# Sequence edits in a minibinder against an Acetoanaerobium DUF192 protein

The target is a DUF192 domain-containing protein from Acetoanaerobium.

Target sequence: MKLQNSKGKIIIDDLEIYDTFLKRLKGLMFKNEIPNSYAVLITPCSSIHTFFMKFEIGVIYLDKDNTVVKFTSSMKPFRLGPFVKQASKVIEYDSKKTTIELKKGDKLYLI

Starting sequence of the 90-residue binder: NNDEDKEYNLAELEAAPELSPHAKRVLRKVRRVLRRQIRAMERHGDSPEVRRILRHYRGILARIRALLARAGVPDGDDDEDEDDAGAIIQ

Every structure and binding outcome described here is predicted by computation rather than measured.

## Trial 1. E49K/Q90E

The E49K/Q90E variant is predicted to lose affinity for the target, so the starting design remains the parent sequence. Binder E49, in helix 3, originally forms a salt bridge with target K26, while the C-terminal Q90 only grazes the target. The variant cannot be placed reliably, leaving its contacts unknown. Repulsion between the new lysine and target K26 is plausible, but either edit could be responsible.

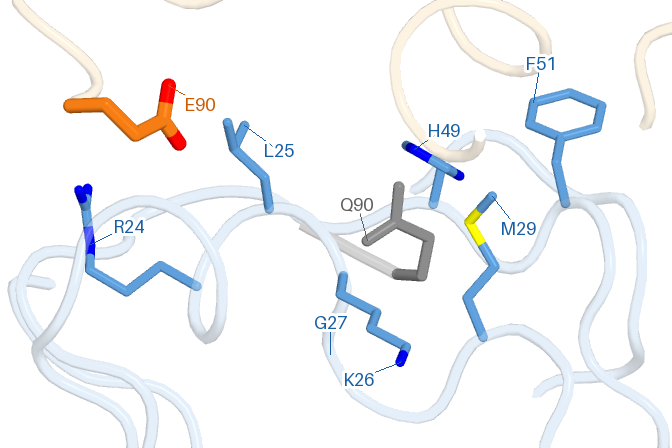
Q90E near target R24, K26 and H49, with the variant laid onto the parent pose (old side chain gray, new orange, target residues blue). The close-ups each come from a single predicted structure, whose polar contacts are dashed; some don't hold up in repeat predictions, and the text doesn't count them.

## Trial 2. E7L/E49Y

E7L/E49Y has a neutral influence on predicted binding and is not kept. In the binder's N-terminal loop, L7 meets target M75, which glutamate only brushed. Binder Y49 rests against target K26 in place of the salt bridge. Binder I53 gains contact with target L25 and M29, but Q37 loses its packing on that leucine and Y57 its hydrogen bond to the leucine's backbone. These changes may cancel.

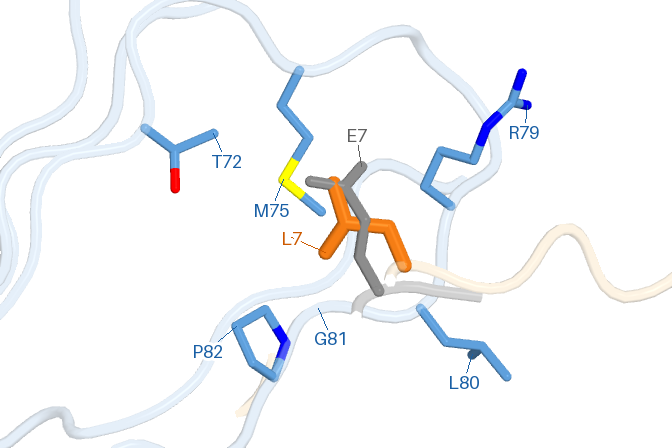
E7L beside target M75, R79 and L80.

## Trial 3. A40I

Calculations indicate that A40I is neutral toward complex formation, and the parent sequence stands. Alanine and isoleucine at this helix 2 position both touch target F21, and binder I53 picks up a contact with target L25. The extra bulk apparently adds little where a methyl group already reaches the ring.

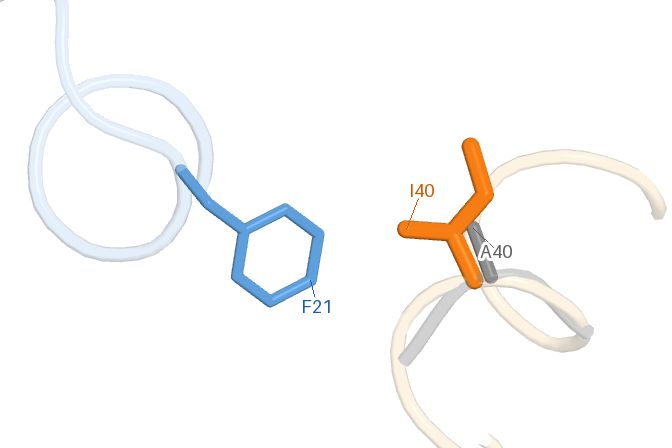
A40I beside target F21.

## Trial 4. A87Y/Q90W

The A87Y/Q90W form is expected to grip the target about as tightly as the parent sequence and is not adopted. Both edits lie in the binder's C-terminal tail. Y87, like alanine, stays at the fringe of the interface near target S46. W90 settles against target S47 and H49, but this new packing brings no evident benefit.

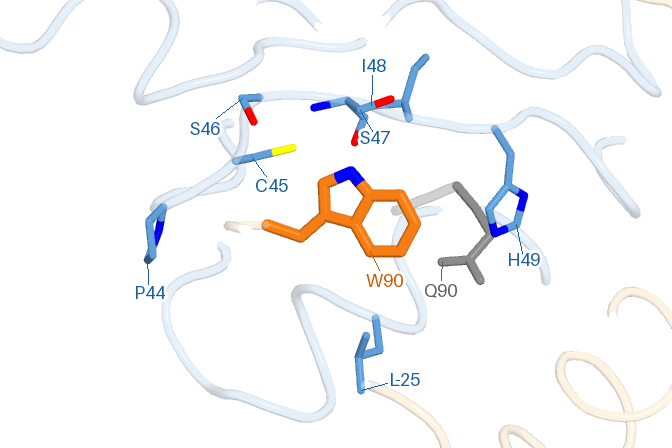
Q90W near target S46, S47 and H49, with the parent binder laid onto the new pose.

## Trial 5. I88K

The I88K variant is predicted to keep the affinity of the parent sequence, which stays in place. This tail isoleucine only skims target L25, S47 and I48, whereas lysine lies against target P44 and C45. The long aliphatic stem of lysine can make such contacts, but they seem to count for little here.

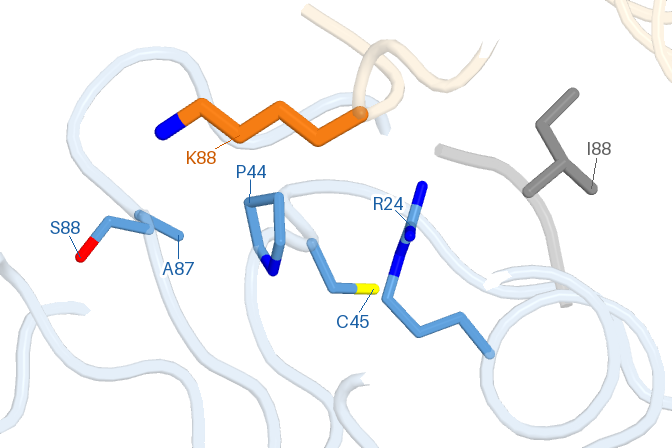
I88K near target R24, P44 and C45, with the parent binder laid onto the new pose.

## Trial 6. E7A/E49F

E7A/E49F leaves modelled binding about unchanged and is set aside. Binder A7 remains loosely engaged, and F49 leans on target K26. As in trial 2, binder I53 gains hydrophobic contacts while Q37 and Y57 lose interactions with target L25; binder V50 also leaves target L22. Together, the two trials suggest that the salt bridge at position 49 is dispensable when an aromatic ring replaces it.

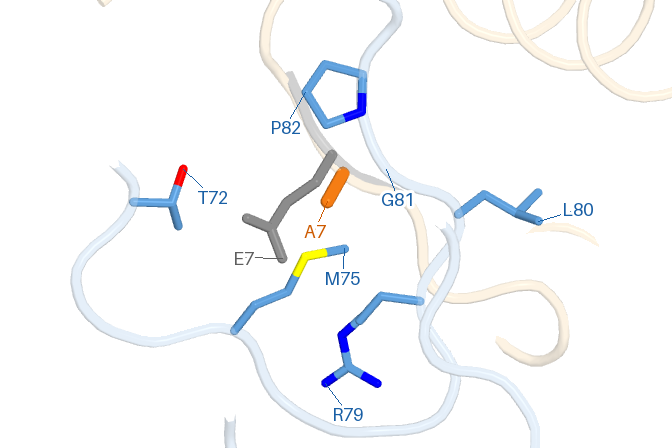
E7A beside target M75, R79, L80 and G81.

## Trial 7. K29I/I88E

By calculation, K29I/I88E neither favors nor disfavors complex formation, and neither edit is retained. In binder helix 2, I29 touches target F83 as lysine did, and neighboring V30 reaches target L80. Binder E88 contacts target P44 and forms backbone hydrogen bonds with target S46 and S47. The contacts do not explain why these additions yield no net gain.

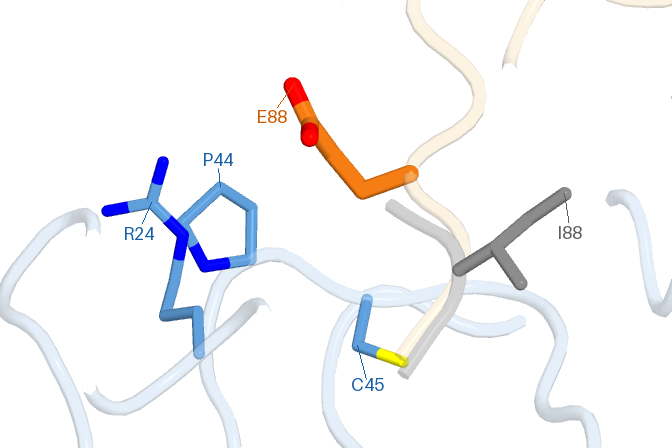
I88E near target R24, P44 and C45, with the parent binder laid onto the new pose.

## Trial 8. E7W/M41L

The E7W/M41L form is predicted to grip the target more tightly and becomes the parent sequence. Where glutamate made only glancing contact, binder W7 fits against target I48, T50, V59, T72, M75 and the stretch from R79 to P82. In helix 2, L41 preserves methionine's contacts with target F21 and L25. Covering a largely nonpolar patch with an indole is a plausible source of the gain, although the two edits are not separated.

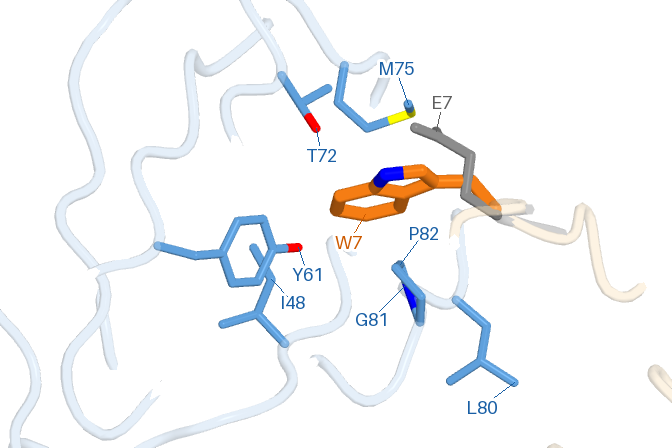
E7W among target I48, T72, M75, L80 and P82.

## Trial 9. D5T/A40S

The D5T/A40S variant is expected to lose affinity and is dropped. In the N-terminal loop, binder D5 both packs against target K70 and forms a salt bridge with it; uncharged threonine hardly reaches it. Binder W7 also loses target T50. S40 still touches target F21, but brings a hydroxyl to a nonpolar ring. Either the missing charge pair or that polarity could account for the decline.

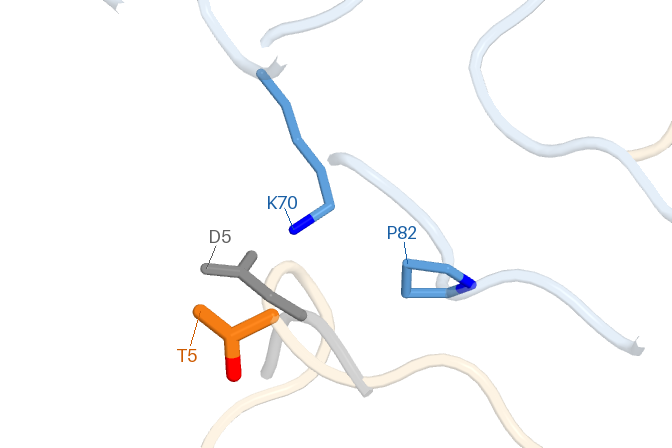
D5T beside target K70 and P82.

## Trial 10. K29R

K29R, in binder helix 2, disfavors predicted binding and is not kept. Lysine lies against target F83, whereas arginine contacts target L80 instead. Binder V30 also loses target F83, and binder D5 no longer packs against target K70. Because the charge is conserved, the cost probably comes from side-chain shape and disturbed packing around the phenylalanine.

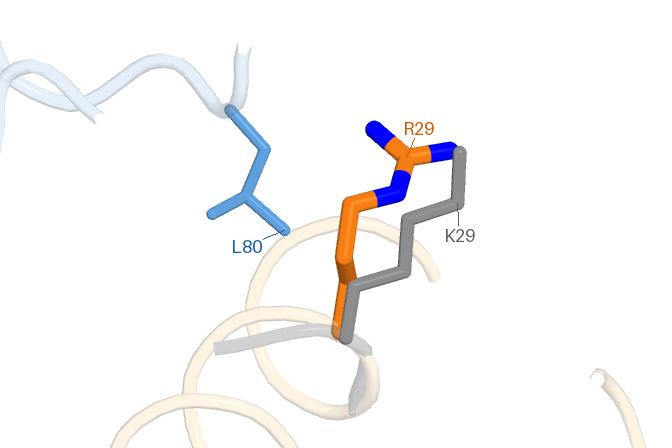
K29R beside target L80, with the parent binder laid onto the new pose.

## Trial 11. L41F/A87G

Calculations indicate that L41F/A87G disfavors complex formation, so the parent sequence is unchanged. Before the edits, binder L41 sits against target F21 and L25, and A87 just brushes target S46. No dependable arrangement emerges for the variant. Phenylalanine might crowd the helix contact, or glycine might loosen the tail, but there are no contacts to support either idea.

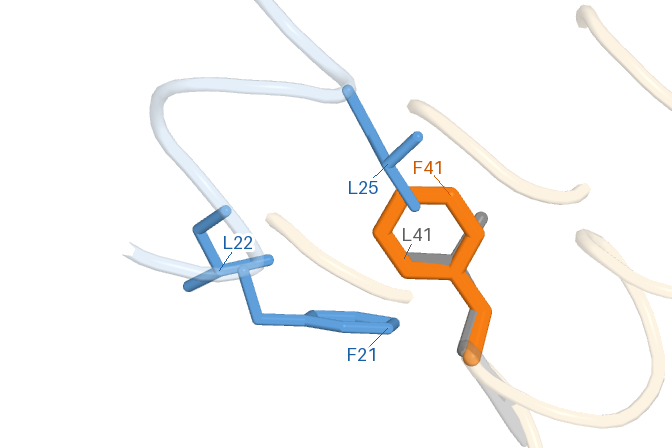
L41F beside target F21, L22 and L25.

## Trial 12. W7I/R52W

The W7I/R52W form is modelled to grip the target far more tightly and becomes the parent sequence, with L41 retained. In helix 3, arginine packs only against target F30, while W52 spans target K26 and F30. Binder E49 also gains target L22. Replacing a positive charge near a target lysine with a broad aromatic surface may both relieve repulsion and improve packing.

Binder I7 keeps only target M75 and R79 from tryptophan's wide footprint. That footprint is evidently not essential, although the share of each edit in the gain is unresolved.

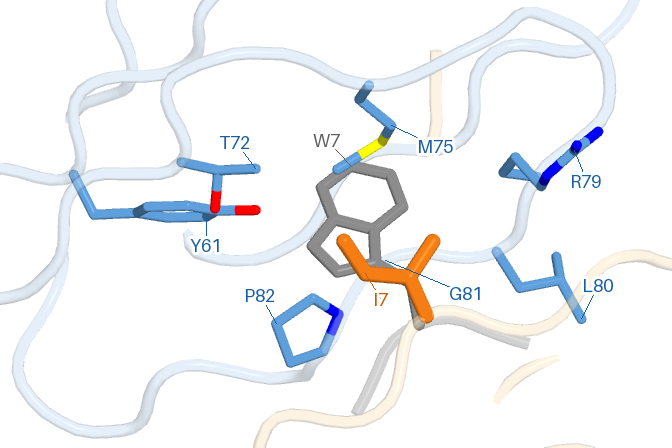
W7I among target T72, M75, R79 and P82.

## Trial 13. I89Q

The I89Q variant is predicted to gain affinity and is carried forward as the parent sequence. The tail isoleucine is only loosely engaged before the edit. Glutamine hydrogen-bonds to target R24, packs against R24, I42 and C45, and pairs its backbone with those of target S47 and H49. Binder I53 also gains target L22 and K26, and binder Y57 gains target H49. The amide may supply a polar anchor that helps the tail lie along the target backbone.

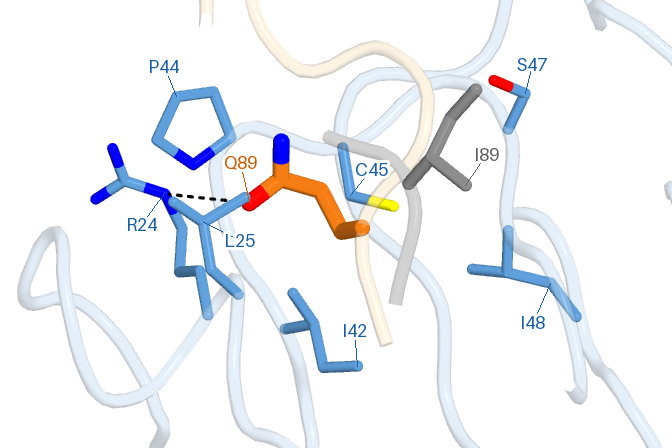
I89Q among target R24, I42, C45 and S47.

## Trial 14. N9D/W52R

N9D/W52R disfavors computed binding and is rejected. In the N-terminal loop, D9 adds a salt bridge to the existing contact with target R79. Restoring arginine at binder position 52 keeps target F30 but gives up K26 and M29. The tail gains some contacts, yet loses hydrogen bonds from I88 to target S47 and from Q89 to target R24. The result fits a preference for tryptophan at position 52, though N9D may also contribute.

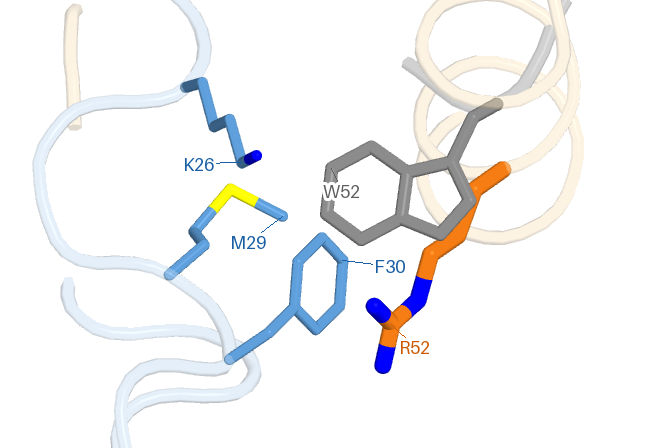
W52R beside target K26, M29 and F30.

## Trial 15. N9D/H56N

Calculations show N9D/H56N disfavoring complex formation, and the parent sequence stands. Binder D9 again pairs with target R79, and Q89 again loses its hydrogen bond to target R24. In helix 3, N56 still touches target F30 and F52, although a small amide may suit these rings less well than histidine does. Both variants carrying N9D fare worse, so its added salt bridge cannot be assumed to help.

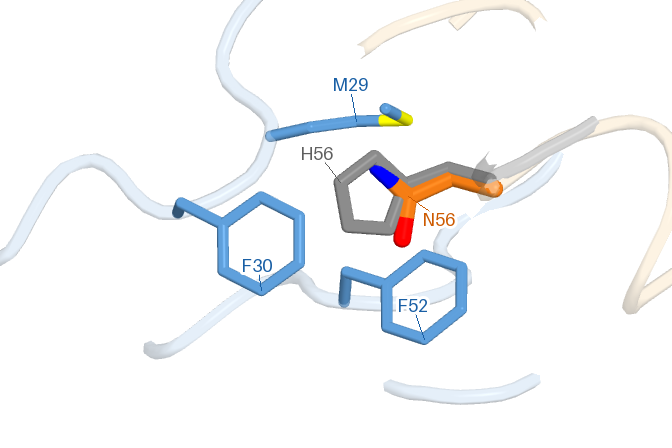
H56N beside target M29, F30 and F52.

## Trial 16. W52F/I53V

The W52F/I53V form is predicted to grip the target far less tightly and is discarded. Both edits shrink hydrophobic side chains in helix 3. Binder F52 reaches target F30 but not K26 or M29, and V53 loses isoleucine's hold on target L22 and K26. Despite small gains elsewhere, binder H44 leaves target L22, and tail residues G86 and A87 lose target S46 and F83, respectively. Side-chain reach appears to matter here as well as hydrophobicity.

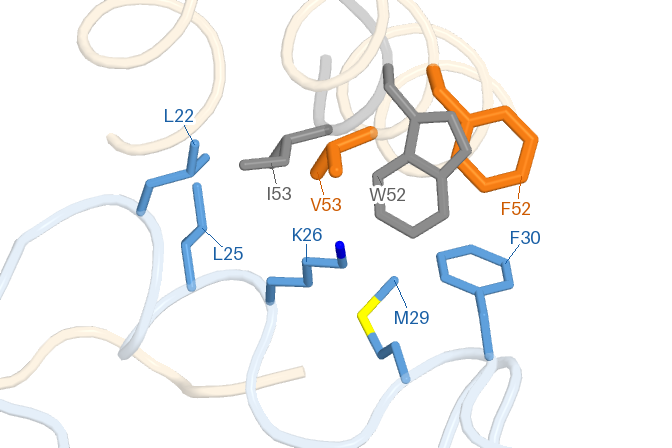
W52F/I53V beside target L22, K26, M29 and F30.

## Trial 17. D5E/K29L

The D5E/K29L variant is expected to suffer a large loss of affinity and is not adopted. Binder E5 keeps the negative charge but not the salt bridge to target K70, suggesting that the length of aspartate matters. Binder L29 still meets target F83, yet A87 in the tail loses that ring, and G86 and I88 lose their backbone pairing with target S46 and S47. The contacts do not reveal which edit unsettles the tail.

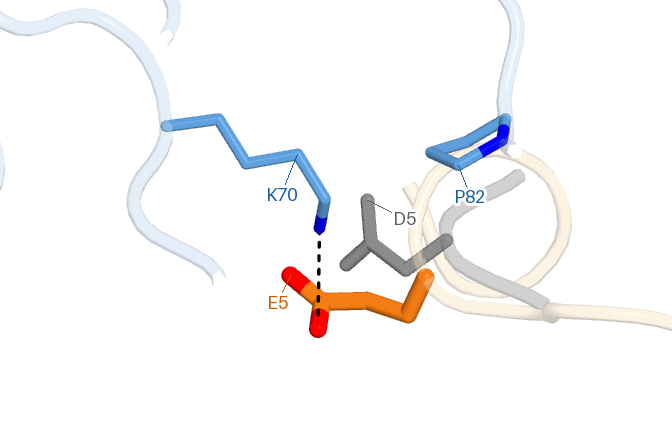
D5E beside target K70 and P82.

## Trial 18. K29N/V50A

K29N/V50A strongly disfavors predicted binding, leaving the parent sequence in place. Binder N29 makes no stable contact, and V30 also loses target F83. In helix 3, alanine scarcely reaches target L22, against which valine packed. The tail again loses backbone hydrogen bonds to target S46 and S47. The shorter side chains probably weaken separate hydrophobic patches, though their individual costs are unknown.

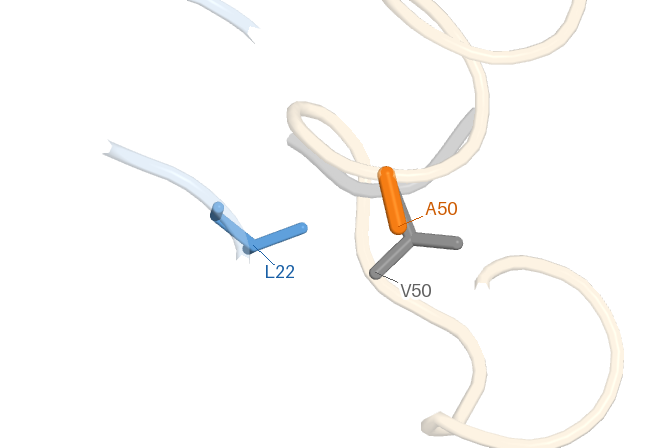
V50A beside target L22.

## The best design and what the target favors

The best design comes from trial 13 and carries E7I/M41L/R52W/I89Q relative to the start. It is predicted to bind far better than the starting design, with a confidently modelled interface.

Final sequence: NNDEDKIYNLAELEAAPELSPHAKRVLRKVRRVLRRQIRALERHGDSPEVRWILRHYRGILARIRALLARAGVPDGDDDEDEDDAGAIQQ

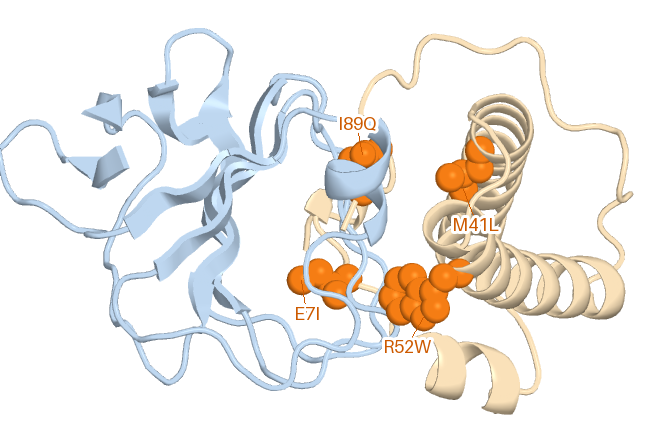
The final complex, with the target pale blue, the binder pale orange and side chains that differ from the start as orange spheres.

The predictions favor broad nonpolar coverage of target F21, L22, L25, M29 and F30 and the stem of K26. Binder helix 3 does best with tryptophan at 52, isoleucine at 53 and valine at 50, alongside H56 and Y57. In helix 2, L41 covers target F21 and L25, position 40 accepts alanine or isoleucine, and K29 and V30 cover target F83.

At the binder's ends, the predictions favor glutamine at 89, the only gain traced to a single edit, with the tail backbone paired to target S46, S47 and H49. They also favor aspartate at 5 opposite target K70, and the improved designs carry a hydrophobic residue at 7 against target M75.

The predictions argue against arginine at binder position 29 and, on the less direct evidence of paired edits, against positive charge at 49 or 52, smaller side chains at 50, 52 or 53, and replacement of D5. An added contact or salt bridge does not by itself improve predicted binding, and the largest predicted losses all coincide with weakened pairing of the binder's tail around target S46.